Minibinder variants against a Spo0A C-terminal domain-containing protein

The target is a sporulation initiation factor Spo0A C-terminal domain-containing protein from unclassified Lachnospiraceae, and the sequence used may be a single domain of it. The site consists of a loop and the helical surfaces around it.

Target sequence: MEKTIVSELLIRIGVNPSYRGYPYLAHIICQAASDESSPFLTSKALYQATAEYFHVSPDSIQHSIRTLLDAYWEQGNGCHFCSVTGYPNAGPLPPKEFIAVLADYMRRNKSR

Starting design, a 68-residue minibinder: MDIYDRAEEAMSEFMDPANAREIAAALRRGDREYLERMQEFLELVSEEKRERYPGLSRLARLLREIAQ

Predicted complex (target, then binder):
């Protein structure tokens, strides 16, 4: 799964690319979409692998992504999330569900 | 219009205008983390999207000028 396609999706749903967590989130979604054998390879394992990739702590990954997503939901972007992904509600999602929904979207749409 | 207004205009072509406004304000304040993150973002953008949105190419040039 290419990060460029994940980045285009994130922009389309209104994610702000200037947050520290943006490249972390793009990487995690890309990894989750590519690993169909571990649908419950959850936030802890993904945060740990991402931390190794970016040479930062897993807590820094988790905090940076939480900060980005808190801002995303507070700005009212849930309607964009629903409109693009087809997810049935516009309410805030915890990070692991946000990642899972977008990873599933990427797997079903591949290079779209 | 100054370089930061031009950056906001370029970003508004492909992202939510509220996000473009926030980023441009941070760049005007000299926030080098925002600058670096936006340069990293441009490396993730596909070639097809750059062709559709000339604002991406303009942004890349403007960010290099701001970085000087």
């Amino acid at each position: 799964m290419e990060k460029t396609i994940v980045s285009e999706l994130l922009i389309r749903i209104g994610v702000n690319p200037s947050y520290r967590g943006y490249p972390y989130l793009a990487h995690i979604i890309c990894q989750a979409a590519s690993d169909e054998s571990s649908p419950f390879l959850t936030s802890k394992a993904l945060y740990q692998a991402t931390a190794e990739y970016f040479h930062v702590s897993p807590d820094s990954i988790q905090h940076s992504i939480r900060t980005l997503l808190d801002a995303y939901w507070e700005q009212g972007n849930g309607c964009h999330f629903c409109s693009v992904t087809g997810y049935p509600n516009a309410g805030p999602l915890p990070p692991k569900e946000f990642i899972a929904v977008l990873a599933d979207y990427m797997r079903r749409n591949k290079s779209r | 219009m100054d370089i930061y207004d031009r950056a906001e205009e370029a970003m508004s072509e492909f992202m939510d205008p509220a996000n473009a406004r926030e980023i441009a304000a941070a760049l005007r304040r000299g926030d080098r983390e925002y600058l670096e993150r936006m340069q990293e973002f441009l490396e993730l953008v596909s070639e097809e999207k750059r062709e559709r949105y000339p604002g991406l190419s303009r942004l890349a040039r403007l960010l290099r000028e701001i970085a000087q």

The target loop contributes Gly14, Asn16, Pro17, Ser18, Tyr19 and Arg20, while the helices supply Lys3, Thr4, Ser7, Glu8, Ile11, Arg12, Tyr22, Gln75, Asn77 and His80. All structures and outcomes here are computed predictions, with no binding measurements behind them. Each variant is made from and compared with the baseline, the best design so far, and its mutation is carried forward only if it becomes the new baseline.

1. p.Met38Asn gives a much poorer predicted binder than the starting design. In binder helix 3, Met38 rests against target Pro17 and Ser18, and with asparagine there the binder has no reliable placement. A shorter, polar side chain probably cannot replace the nonpolar cover that methionine gives the proline ring.

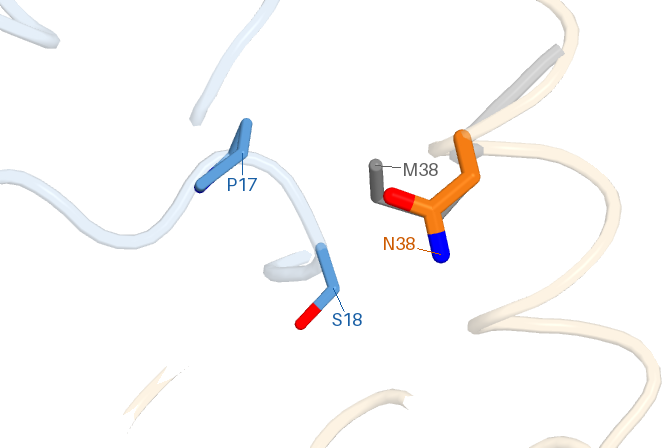
Close-up of p.Met38Asn overlaid on the baseline pose, with the old side chain in gray, the new one in orange, and target Pro17 and Ser18 in blue. The close-ups each come from a single predicted structure, whose polar contacts are dashed; the discussion ignores those that don't recur across predictions.

2. With p.Met15Phe, the design is a far poorer predicted binder. Met15, in the loop after binder helix 1, also touches target Pro17, whereas the variant's position on the target is uncertain. Both side chains are hydrophobic, which suggests that shape matters: methionine can bend where a rigid ring may not fit.

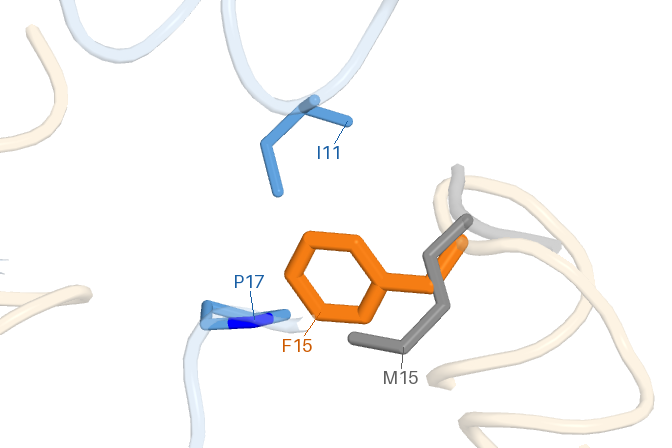
p.Met15Phe overlaid on the baseline pose, with target Ile11 and Pro17.

3. The p.Phe41Ile variant is a much poorer predicted binder. Phe41 in binder helix 3 lies across target Ile11, Pro17 and Tyr22, and no dependable complex emerges with isoleucine. The smaller, branched side chain likely cannot span this hydrophobic patch as a flat aromatic ring does.

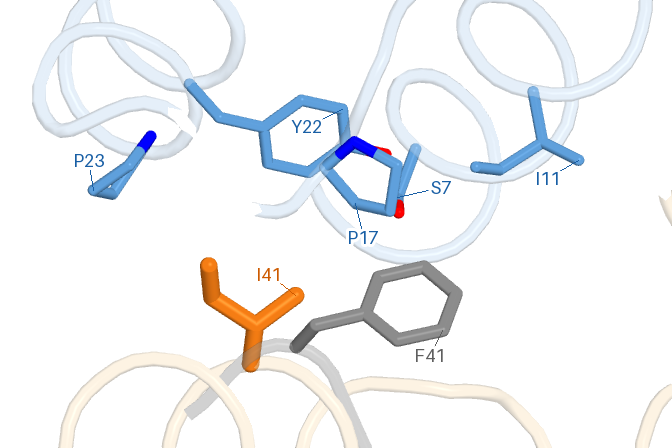
p.Phe41Ile on the baseline pose, among target Ser7, Ile11, Pro17, Tyr22 and Pro23.

4. p.Lys49Val makes a much better predicted binder and becomes the baseline. In binder helix 4, both lysine and valine sit against target Glu8. Elsewhere, binder Tyr53 now meets target Ile11, and binder Leu44 meets target Pro23. Binder Asn19 trades its hydrogen bond to the target Gly14 backbone for one to Gln75, and binder Glu22 loses its bond to target Asn16. Although lysine might seem the natural partner for a glutamate, compact valine may let the neighboring hydrophobic surfaces settle closer together.

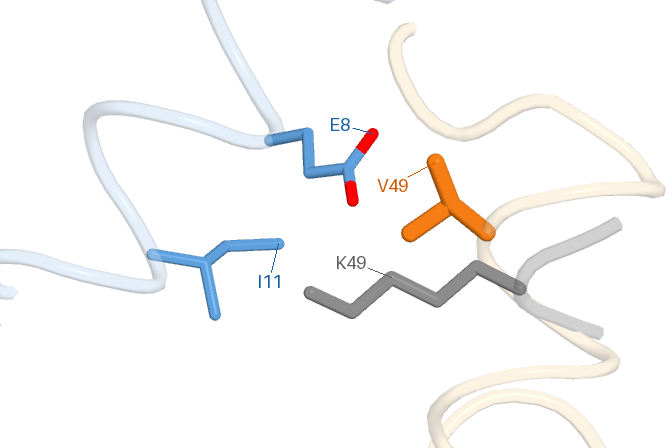
p.Lys49Val beside target Glu8 and Ile11.

5. Introducing p.Tyr34Gly yields a far poorer predicted binder. Tyr34 in binder helix 3 leans on target Ser18, and the glycine variant cannot be placed with confidence. Glycine removes the side chain and tends to destabilize helices, so either effect could be responsible.

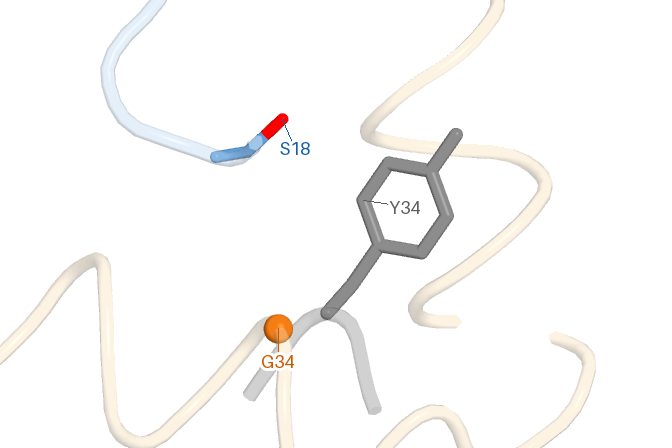
p.Tyr34Gly next to target Ser18.

6. The design carrying p.Tyr53Arg is a much poorer predicted binder. Tyr53, in a binder loop, covers target Ile11, while arginine finds no lasting partner. Binder Glu33 also loses its salt bridge to target Arg20, and binder Ser46 leaves target Thr4. Binder Asn19 switches from target Gln75 to Gly14, and binder Asp16 and Glu22 gain hydrogen bonds to target His80 and Asn16, respectively. These bonds apparently do not make up for the lost contacts, and a charged group is a poor match for isoleucine.

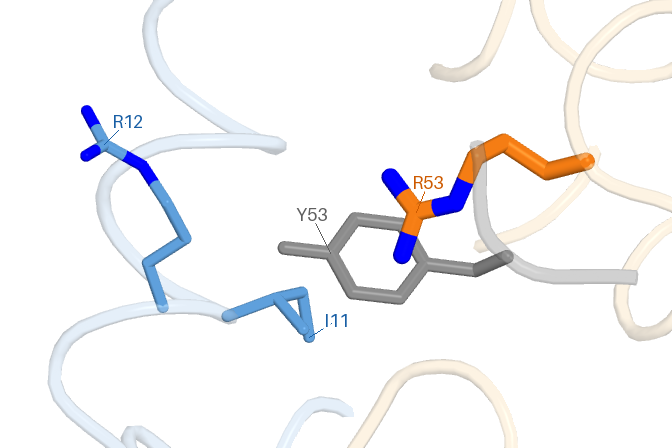
p.Tyr53Arg with target Ile11 and Arg12.

7. p.Asn19Trp results in a far poorer predicted binder. In this baseline, Asn19 of binder helix 2 hydrogen-bonds to target Asn16 and Gln75. Tryptophan leaves the binding arrangement unresolved, plausibly because it is too bulky for this polar spot and cannot reproduce the amide's bonding.

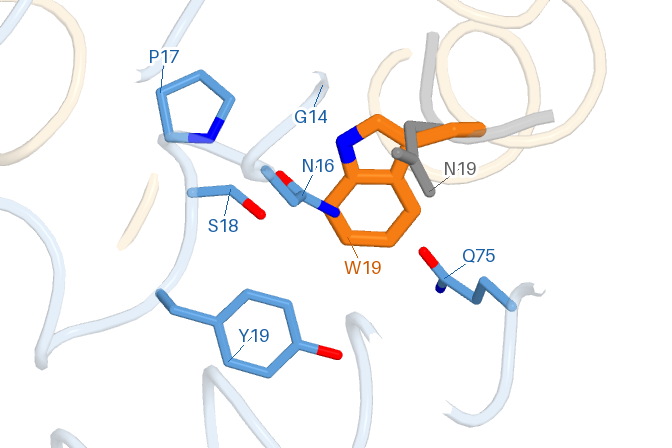
p.Asn19Trp on the baseline pose, near target Gly14, Asn16, Tyr19 and Gln75.

8. With p.Asp16Pro, the design is a better predicted binder and takes over as the baseline. Aspartate at this binder loop position has no stable contact, whereas proline sits against target Gly14. Binder Asn19 moves its hydrogen bond from target Gln75 to the Gly14 backbone, and binder Glu22 regains its bond to target Asn16. Glycine leaves the target backbone exposed, and the proline ring may benefit from approaching it closely while also restraining the binder loop.

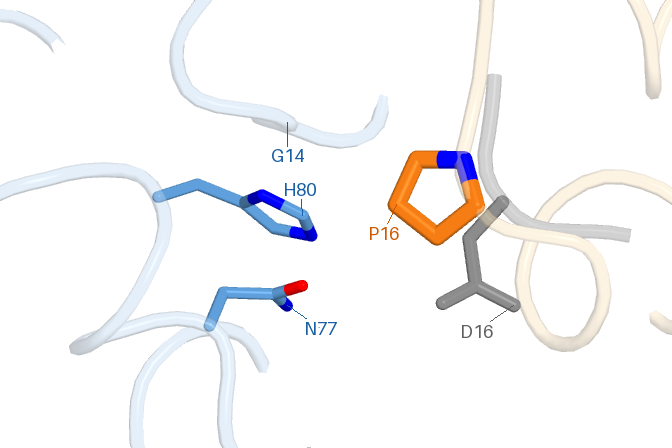
p.Asp16Pro with target Gly14, Asn77 and His80.

9. The p.Pro16Ser variant is a much poorer predicted binder. Serine gives up the contact with target Gly14 and makes no steady replacement. Binder Phe14 leaves target Ile11, binder Glu22 loses its bond to target Asn16, and binder Asn19 bonds to target Asn16 and Gln75 instead of Gly14. Losing this foothold seems to shift the neighboring parts of the interface.

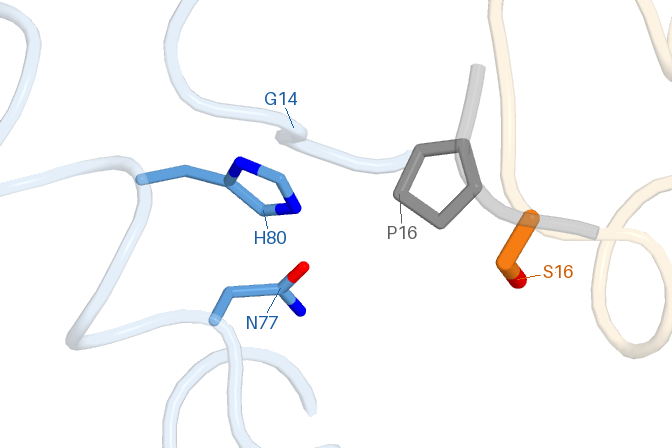
p.Pro16Ser with target Gly14, Asn77 and His80.

10. p.Ile23Tyr produces a far poorer predicted binder. Ile23 in binder helix 2 touches target Ser18, and with tyrosine no trustworthy bound structure is found. There may be too little room beside the target loop for a large ring.

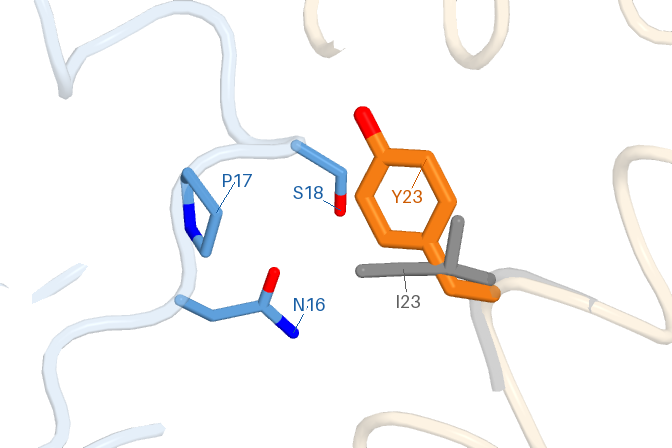
p.Ile23Tyr on the baseline pose, facing target Asn16, Pro17 and Ser18.

11. With p.Glu22Gln, the design is about as good a predicted binder as the baseline, which keeps Glu22. Either side chain hydrogen-bonds from binder helix 2 to target Asn16. That partner is a neutral amide, so the negative charge appears dispensable.

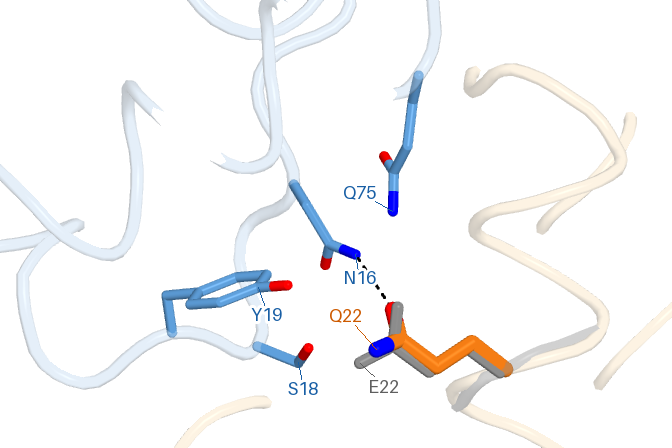
p.Glu22Gln near target Asn16, Ser18, Tyr19 and Gln75.

12. The p.Ile23Met variant is a much poorer predicted binder. The contact between binder Ile23 and target Ser18 gives way to a complex of uncertain geometry. Hydrophobicity alone thus seems insufficient, and the compact branching of isoleucine may fit where a longer, flexible chain does not.

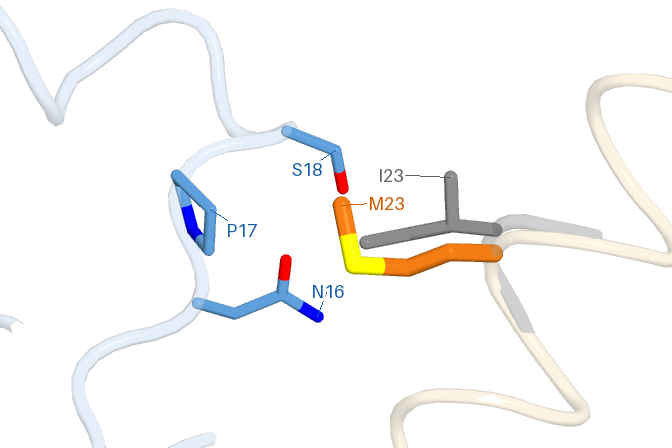
p.Ile23Met on the baseline pose, facing target Asn16, Pro17 and Ser18.

13. p.Ser12Glu gives a poorer predicted binder. Neither serine nor glutamate at this position in binder helix 1 touches the target consistently, so the contacts do not explain the result.

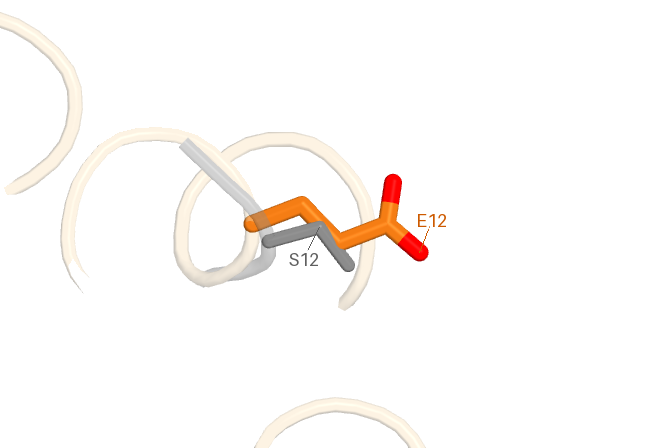
p.Ser12Glu, with no target residue near enough to be drawn.

14. Introducing p.Asn19Asp makes the design a far poorer predicted binder. Binder Asn19 lies against target Asn16 and hydrogen-bonds to the Gly14 backbone, but the aspartate variant has no well-defined placement. Aspartate is nearly the same size, so the likely cause is its charge or its inability to donate a hydrogen bond to a backbone carbonyl.

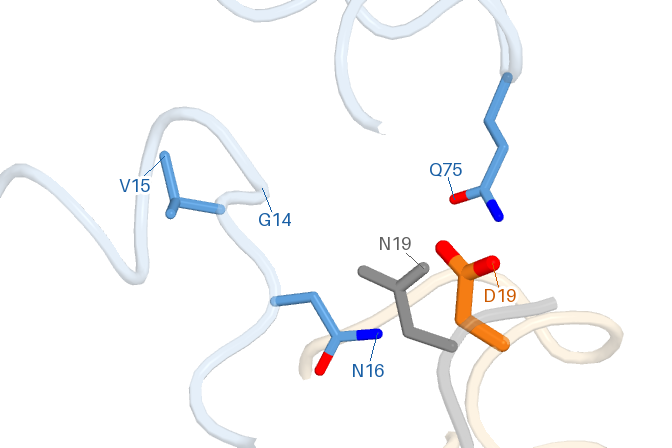
p.Asn19Asp on the baseline pose, with target Gly14, Val15, Asn16 and Gln75.

15. The p.Tyr34Ile variant is a better predicted binder and becomes the baseline. Isoleucine keeps the contact that tyrosine makes with target Ser18, while binder Glu22 loses its hydrogen bond to target Asn16. Taken with the glycine variant, this suggests that the position needs some bulk but not an aromatic ring. The contacts do not show why isoleucine is preferred.

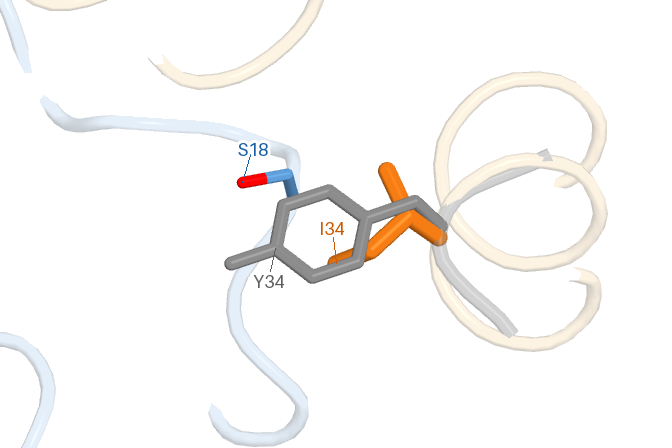
p.Tyr34Ile next to target Ser18.

16. On the Ile34 baseline, p.Glu22Gln gives a comparable predicted binder and is not carried forward. Binder Glu22 now only grazes target Asn16, Tyr19 and Gln75, and glutamine restores a hydrogen bond to Asn16. That bond seems to add little, perhaps because water can satisfy the same groups.

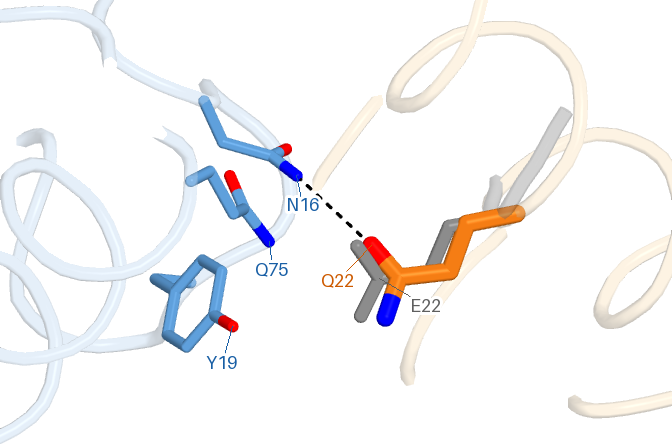
p.Glu22Gln near target Asn16, Tyr19 and Gln75.

17. With p.Ile23Ala, the design is a much poorer predicted binder. Alanine is probably too short to reach target Ser18 as isoleucine does, and the binder finds no convincing seat. Since larger, more flexible and smaller replacements all fare badly, the position appears to demand a close match in shape.

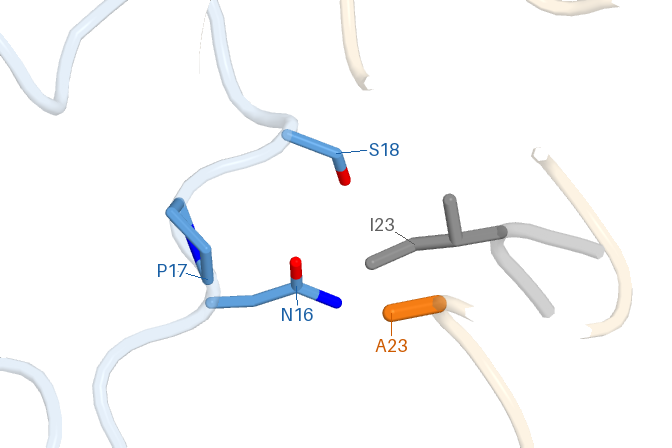
p.Ile23Ala on the baseline pose, facing target Asn16, Pro17 and Ser18.

18. p.Pro16Gln leaves the design a roughly equal predicted binder, and the baseline keeps Pro16. In place of proline's contact with target Gly14, glutamine lies against target His80 and hydrogen-bonds to it. Binder Ile23 gains contact with target Asn16 and Pro17, and a backbone hydrogen bond joins binder Ser46 to target Thr4, while binder Phe14 leaves target Ile11. Proline's rigidity therefore seems optional. What proline and glutamine share, and aspartate and serine lack, is a steady contact with the target.

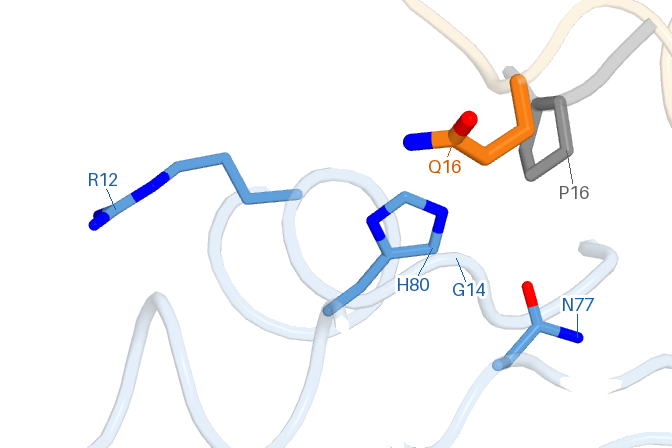
p.Pro16Gln with target Arg12, Gly14, Asn77 and His80.

The best design overall is variant 15, which combines p.Lys49Val, p.Asp16Pro and p.Tyr34Ile. It is a much better predicted binder than the starting design, and its interface is modelled with confidence.

Final sequence: MDIYDRAEEAMSEFMPPANAREIAAALRRGDREILERMQEFLELVSEEVRERYPGLSRLARLLREIAQ

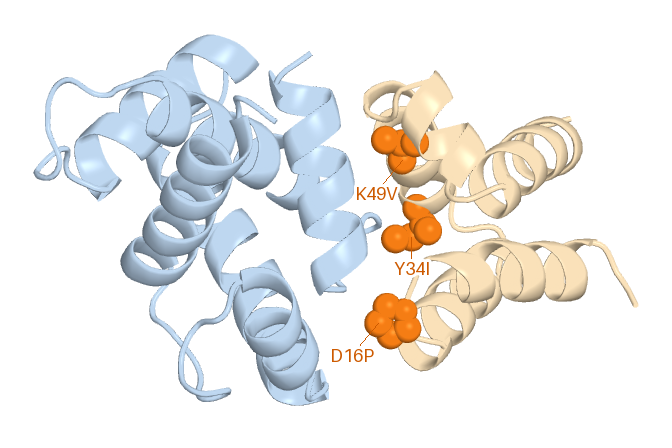
The whole final complex, with the target in pale blue, the binder in pale orange, and side chains that differ from the start as orange spheres.

Against this target, the predictions favor closely fitted nonpolar side chains around target Ile11, Pro17 and Ser18. Binder Met15 and Met38 give flexible cover to Pro17, aromatic Phe41 and Tyr53 meet Ile11, and branched Ile23 and Ile34 rest on Ser18. They also favor a small neutral amide at binder position 19, valine over lysine at 49, and a residue that reaches the target at 16, either proline or glutamine. Binder position 22 accepts glutamate or glutamine. Salt bridges from binder Glu33 and Arg52 to target Arg20 and Glu8, respectively, appear in the final model, though no variant tests them directly.

On the binder, the predictions disfavor glutamate at 12, serine at 16, aspartate or tryptophan at 19, glycine at 34, asparagine at 38 and arginine at 53. They also argue against treating hydrophobic residues as interchangeable, since such swaps at 15, 23 and 41 each give a much poorer predicted binder.